The target is a KH domain-containing protein from Cyanophyceae: MPDYATLTRLLIEPLVEDPASLHIDLEATCGGGRIWVRVSFDNQDKGRVFGRGGRTLTAIRQILISSALMVGQRLNVEVHNPMARPDHPSRRGDWA

The starting nanobody, numbered sequentially along its chain, is: EVQLVESGGGLVQAGGSLRLSCVASGITLAGKFVAWYRQPPGNERDWVATIVKTHTFYADSVKGRFTVSRDNAKNTLYLQMNSLEPEDTATYYCWDAKDDIWGQGTLVTVSS

The two are predicted to dock like this:
């Protein structure tokens, strides 16, 4: 099976200033049929990782999803938002 | 200033081959996340291929026909396109993800 943590690091690490700030967490659900890739990095790199109009993150998602589909898995990429929305209860969807 | 310049586009018959080049100046491409996109007439830009370090990734529609590569000494990204089909007709762009820099594009027309 693809090593999604290594692949995600390969794709995002060139975009961040400090590789040590890049954290990747994997969760498998649905008996291993669905993979959750959770990524966090220094907030200063948000613009570079997302890109204009989210284009860069979309490119990364496409590669990861395509790799998962090759082995019959579905994959989601979530970017951890270091700032919660303190003025309203938020869904756990504050992840990008 | 950072610049990407594509070349190598042209008219080719179905089944033919073309090699596109993207020469970078103002940045070094080695190790970077760089990609080819294409924009068919009247459509949005579609991802074609990506290279990061030595790893390559391809859209399903081009797997086995297209090869992306990089010559670090020439600071140049390549796209070798084989077994071309009319559906490959598009303007091809290279893209540097970190800086979000595009080239001007090079037109590829595949005739039946």

All structures and binding outcomes here are computed predictions, not measurements.

What happens with A30E+K98Y+D100E? Predicted binding is improved, and all three substitutions carry forward. In the binder's CDR3, Lys98 sat against the target's Leu15 and Arg48, placing like charges close together. Tyr98 removes that pairing, packs against Pro14 and Leu15, and hydrogen bonds to the Leu11 backbone, with a backbone hydrogen bond to Arg48 as well. Nearby, Asp100 only grazed the target's Arg52 and Arg55, whereas Glu100 rests on Gly51 and hydrogen bonds to the Arg52 backbone. Position 30 in CDR1 makes no lasting contact either way. This trial alone cannot apportion the credit.

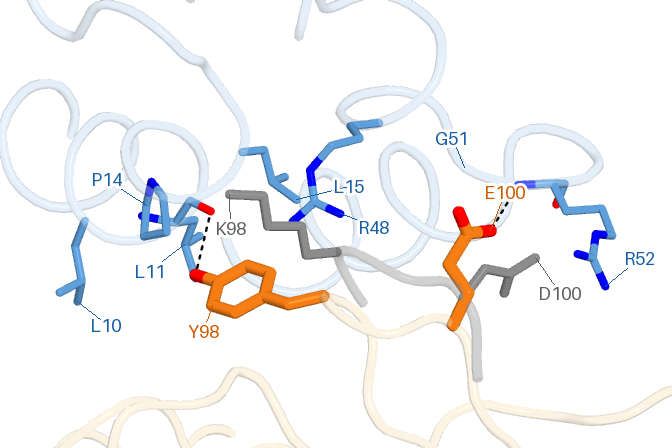
K98Y and D100E near the target's Leu15, Arg48 and Arg52, with old side chains gray, new ones orange and target residues blue. Here and below, any dashes link polar atoms that lie close in one sampled model; some don't hold up in repeat predictions, and the text doesn't count them.

How does T50F in CDR2 fare? Compared with the best design so far, predicted binding is reduced. Thr50 touched the target's Ile63, and the larger phenylalanine reaches Ala59 too. Despite some gains elsewhere, the binder's Phe33 loses Ala59, Trp95 loses Arg55, and Tyr98 loses its bond to Leu11. The ring may be displacing its neighbors, so Thr50 stays.

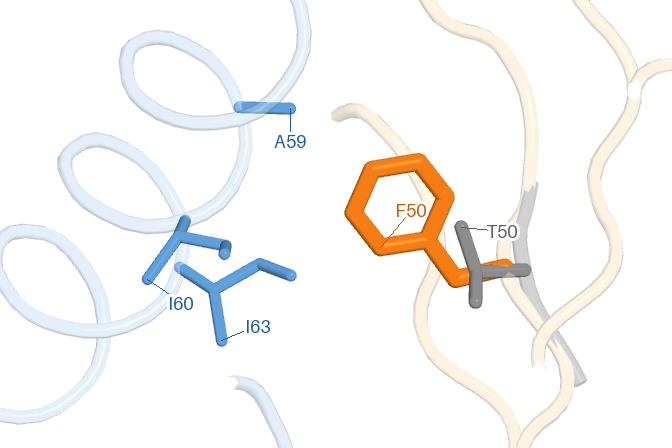
T50F beside the target's Ala59, Ile60 and Ile63, with the old binder laid onto the new pose.

What about the reversal E100D? Predicted binding is essentially unchanged. The shorter acid trades contacts with the target's Gly51 and Arg52 for a salt bridge to Arg55. Either acid seems to suit this arginine-rich edge, which suggests that D100E contributed little to the first trial. Glu100 is kept.

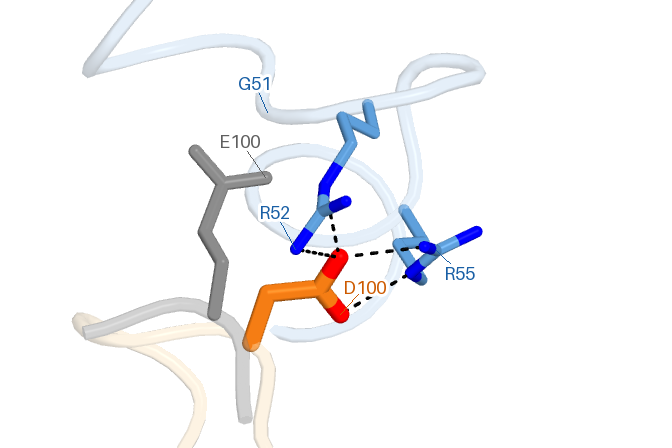
E100D near the target's Gly51, Arg52 and Arg55.

What does F33R do in CDR1? Predicted binding is greatly reduced, and the variant has no reliable placement on the target. Phe33 lies against the target's Leu11, Ala59, Ile60 and Ile63, a nonpolar patch spanning two helices. Arginine would probably bury a charge there with nothing to balance it. Phe33 remains.

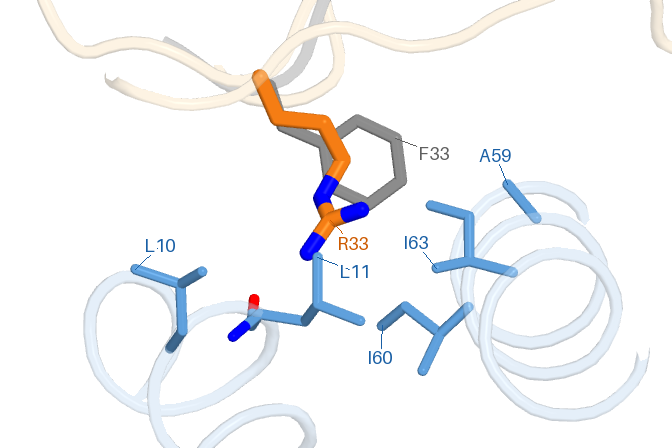
F33R laid onto the earlier design's pose, near the target's Leu11, Ala59, Ile60 and Ile63.

Where does Y98L lead? It leads to reduced predicted binding, and is dropped. Leucine packs against the target's Leu15 and Arg48 but lacks the tyrosine's hydrogen bonds and its contact with Pro14. The binder's Phe33 also loses Ala59, and Val52 loses Leu11. Nonpolar character alone appears insufficient at position 98.

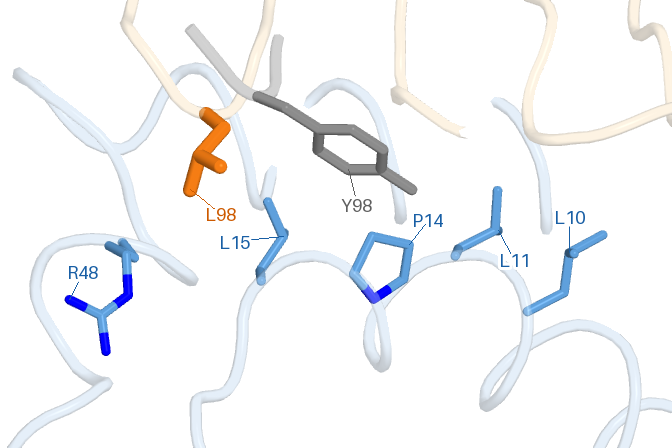
Y98L near the target's Leu11, Pro14, Leu15 and Arg48.

How does the design respond to F57H in CDR2? Predicted binding is sharply reduced, with no dependable model of the complex. Phe57 covers the target's Leu7 and Ile63. Histidine is also a flat ring, but it is smaller and more polar, likely a poor match for these greasy side chains. The phenylalanine stays.

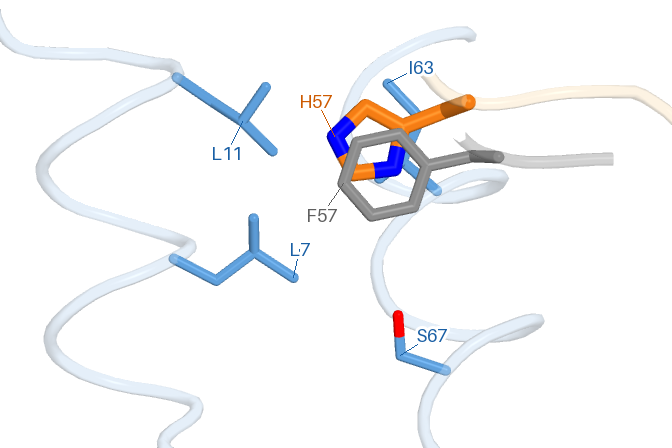
F57H near the target's Leu7, Leu11, Ile63 and Ser67.

What if Y98K restores the original lysine? The result is a large reduction in predicted binding. Lys98 packs only against the target's Arg48, giving up Leu11, Pro14 and Leu15. The binder shifts, gaining some contacts while its Phe33 and Thr50 both leave Ile63. A positive charge beside Arg48 is plausibly unwelcome. Tyr98 is retained, and this isolated reversal points to it as a main source of the first trial's gain.

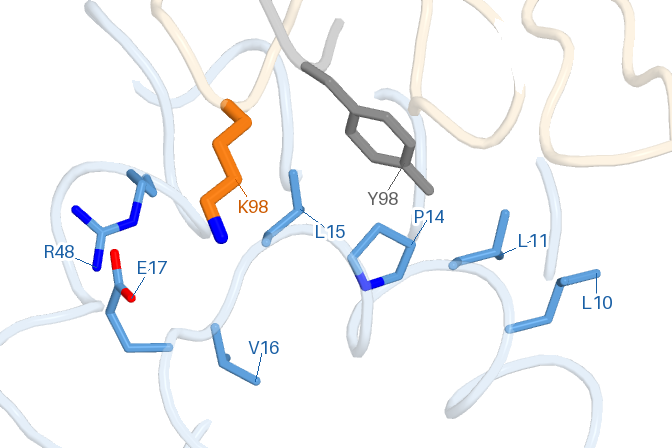
Y98K near the target's Leu11, Pro14, Leu15 and Arg48.

What comes of F33L+T50N+H55I? Predicted binding is heavily reduced, and no trustworthy pose emerges. The substitutions shrink the side chain on the target's Leu11 and Ile60 patch, put a polar amide where Thr50 met Ile63, and replace the CDR2 histidine that rested on Leu10. Any of these could disturb the packing, so none can be singled out. All are discarded.

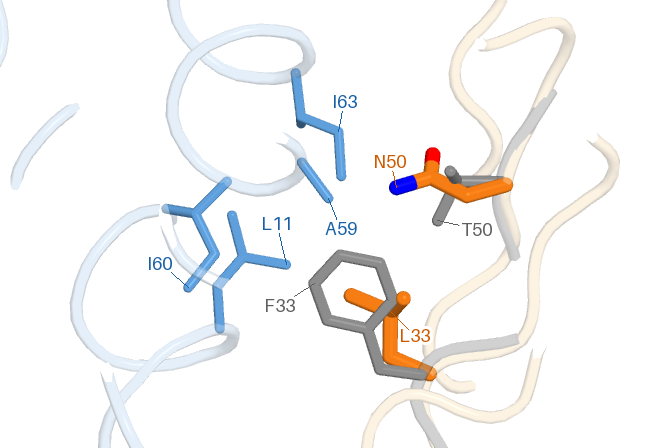
F33L and T50N laid onto the earlier design's pose, near the target's Leu11, Ala59, Ile60 and Ile63.

What is the effect of H55Y? Predicted binding is about the same. Tyrosine lies against the target's Leu10 just as histidine did, and the larger ring finds no new partner. Either ring seems adequate, and His55 stays.

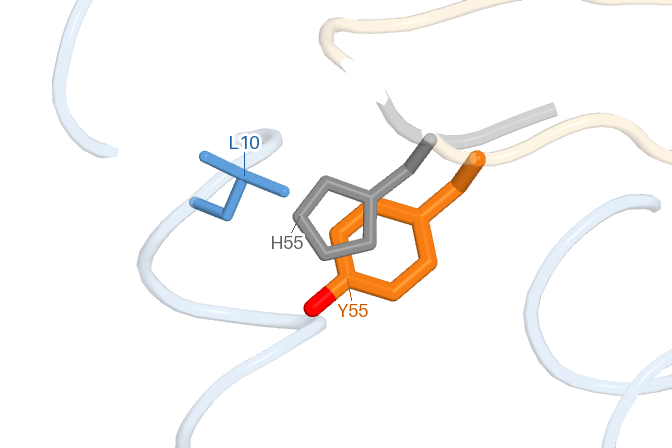
H55Y beside the target's Leu10.

What happens when Y98F removes the tyrosine's hydroxyl? Predicted binding is reduced. Phe98 keeps the backbone hydrogen bond to the target's Arg48 and packs against that residue, but loses Pro14, Leu15 and the bond to Leu11. The binder's Phe33 also slips off Ala59 and Ile63. In this pose the hydroxyl may hold the ring in place, and Tyr98 is kept.

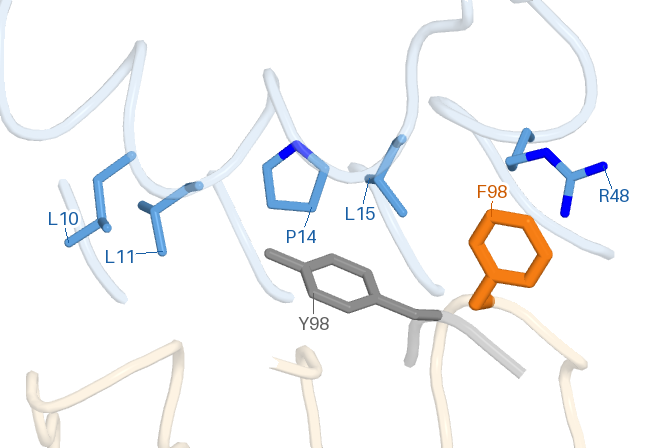
Y98F near the target's Leu11, Pro14, Leu15 and Arg48.

And how does Y98R compare? It leaves predicted binding reduced, so the tyrosine stays. Arg98 forms a salt bridge with the target's Glu17 and hydrogen bonds to the Pro14 backbone, but it also brings its charge close to Arg48 and abandons Leu15. The salt bridge may explain why arginine costs less than lysine, though it apparently cannot repay the lost packing and the repulsion.

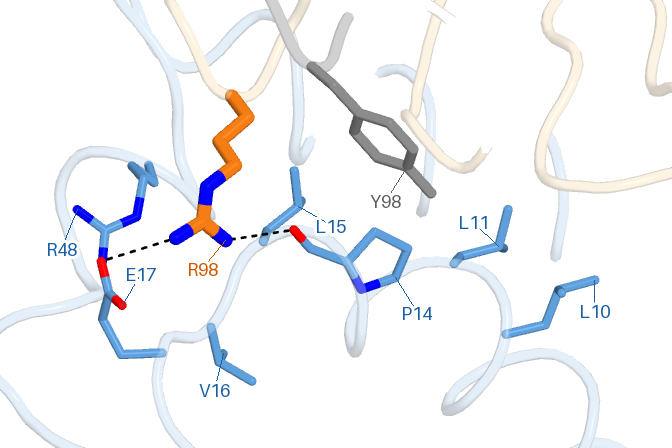
Y98R near the target's Pro14, Leu15, Glu17 and Arg48.

What does V34L in CDR1 bring? Predicted binding is improved, making this the best design so far. Neither valine nor leucine holds a contact with the target, but the pose moves. The binder's Phe33 exchanges Ala59 and Ile63 for Leu15 and Thr56, its Thr50 draws back from Ile63, and framework Tyr37 gains a hydrogen bond to the Arg55 backbone. The effect is presumably indirect, perhaps through packing inside the nanobody that repositions the binding surface.

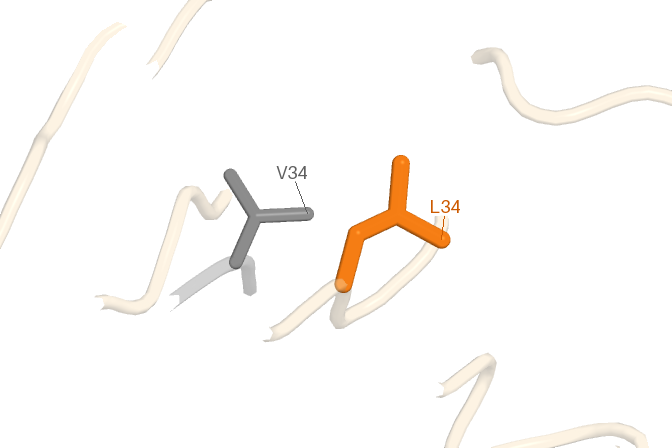
V34L, with no target residue close enough to be drawn.

How does T50F behave in the shifted pose? This time predicted binding is greatly reduced. Thr50 now only brushes the target's Ile63, while Phe50 packs against both Ala59 and Ile63. However, the binder's Phe33 loses Thr56 and Ile60, and Tyr37 loses its new hydrogen bond. Again, bulk here seems to gain local contact at the expense of more useful ones, and Thr50 remains.

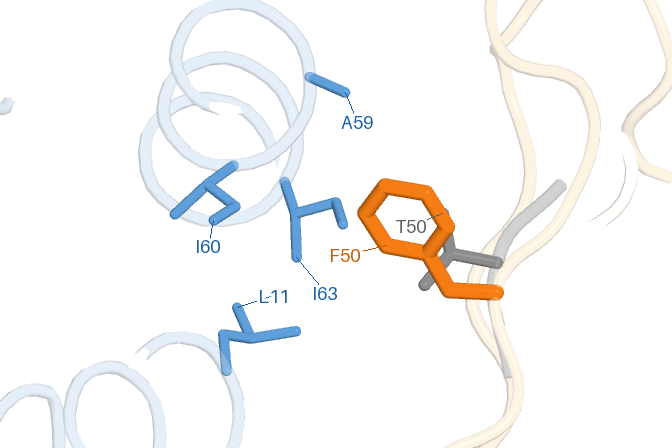
T50F near the target's Leu11, Ala59, Ile60 and Ile63.

What follows from F33L+V52I+Y98N? Predicted binding is strongly reduced, and the binder cannot be placed with confidence. Phe33 had covered the target's Leu11, Leu15, Thr56 and Ile60, and Val52 in CDR2 had touched Leu10. Tyr98, in the shifted pose, had packed against Leu15 and Arg48 and hydrogen bonded to Glu17. Removing both aromatic rings is a plausible cause, but the substitutions cannot be separated. None is kept.

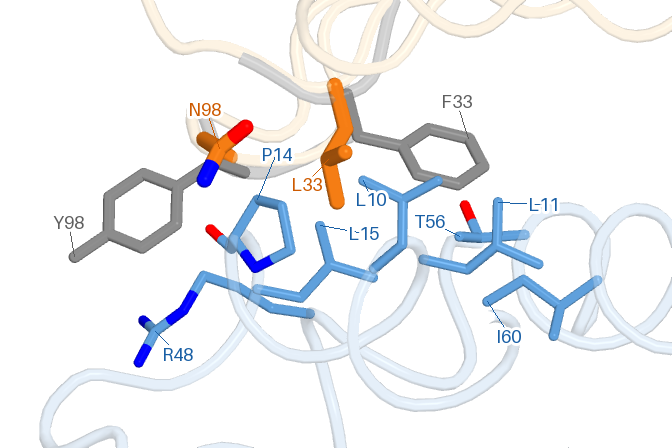
F33L and Y98N laid onto the earlier design's pose, near the target's Leu11, Leu15, Arg48, Thr56 and Ile60.

What happens with W95T in CDR3? Predicted binding is greatly improved, and the substitution joins the best design so far. Trp95 hydrogen bonded to the target's Thr56, whereas Thr95 has no persistent contact, and the binder's Glu100 also stops packing against Arg48. These losses do not explain the gain. One possibility is that the bulky tryptophan crowded the interface or strained CDR3.

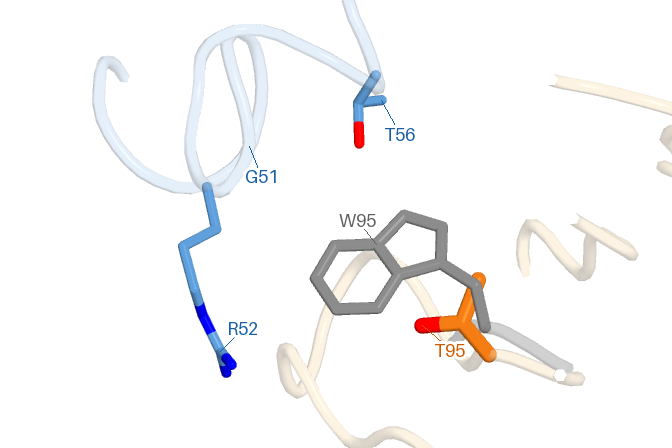
W95T near the target's Gly51, Arg52 and Thr56.

How does V52P turn out? Predicted binding is severely reduced, with no reliable pose. Val52 rests against the target's Leu10. Proline is nonpolar too, but it restricts the backbone and lacks an amide hydrogen, so it may distort the CDR2 loop that presents Lys53, His55 and Phe57. Val52 stays.

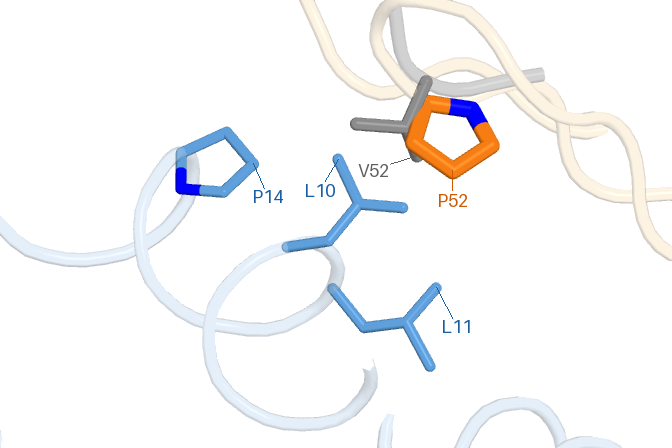
V52P laid onto the earlier design's pose, near the target's Leu10, Leu11 and Pro14.

What does Y98F do with Leu34 and Thr95 in place? Predicted binding is roughly unchanged. Phe98 loses the hydrogen bond to the target's Glu17, but keeps the packing against Leu15 and Arg48 and adds a backbone hydrogen bond to Arg48. The binder's Glu44 also gains a salt bridge with Arg55, and Glu100 regains Arg48. Unlike before, the ring stays on Leu15 without its hydroxyl, which may explain the milder result. Tyr98 is retained.

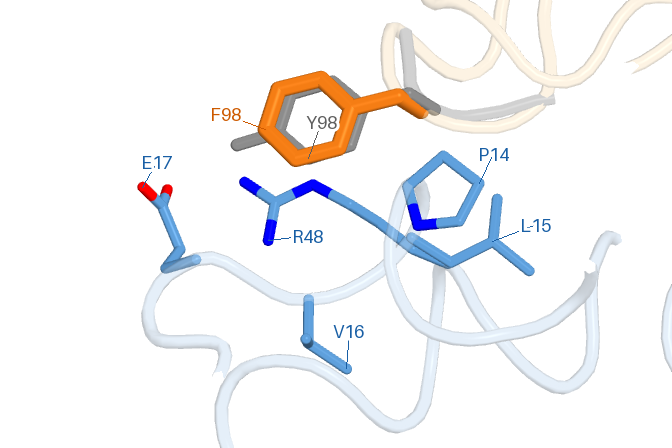
Y98F near the target's Pro14, Leu15, Glu17 and Arg48.

The best design overall is A30E+V34L+W95T+K98Y+D100E, with a confidently modelled interface and greatly improved predicted binding over the start: EVQLVESGGGLVQAGGSLRLSCVASGITLEGKFLAWYRQPPGNERDWVATIVKTHTFYADSVKGRFTVSRDNAKNTLYLQMNSLEPEDTATYYCTDAYDEIWGQGTLVTVSS

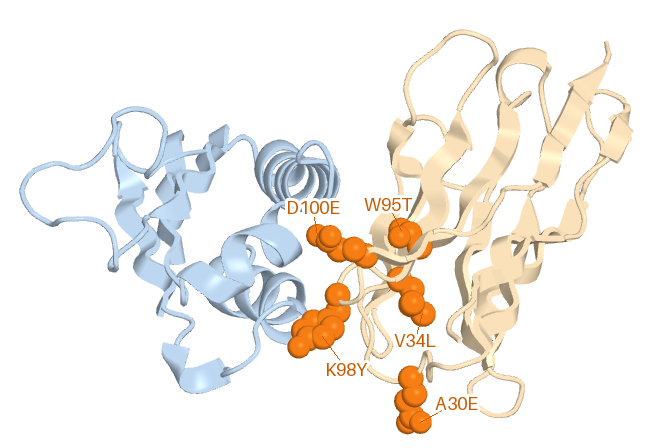
The final complex, with the target pale blue, the binder pale orange and the side chains that differ from the start as orange spheres.

For this target, the predictions favor aromatic side chains over a largely nonpolar helical surface. The binder's Phe33 covers the target's Leu11, Leu15, Thr56 and Ile60, while Phe57 covers Leu7, Leu10, Leu11 and Ile63. Binder position 98 does best with an uncharged ring against Leu15 and Arg48, and tyrosine is the safer choice because phenylalanine matches it only in the later design. Around these, the binder's Val52, Lys53 and His55 meet Leu10, framework Trp47 lies on Ala59, Gln62 and Ile63, and Tyr37 and Trp102 hold Arg55.

The predictions also favor leucine at binder position 34 and the small threonine at 95, though neither steadily touches the target. They tolerate histidine or tyrosine at 55 and either acid at 100. They argue against a charge at 33, a polar ring at 57, a positive side chain at 98, a bulky ring at 50 and proline at 52.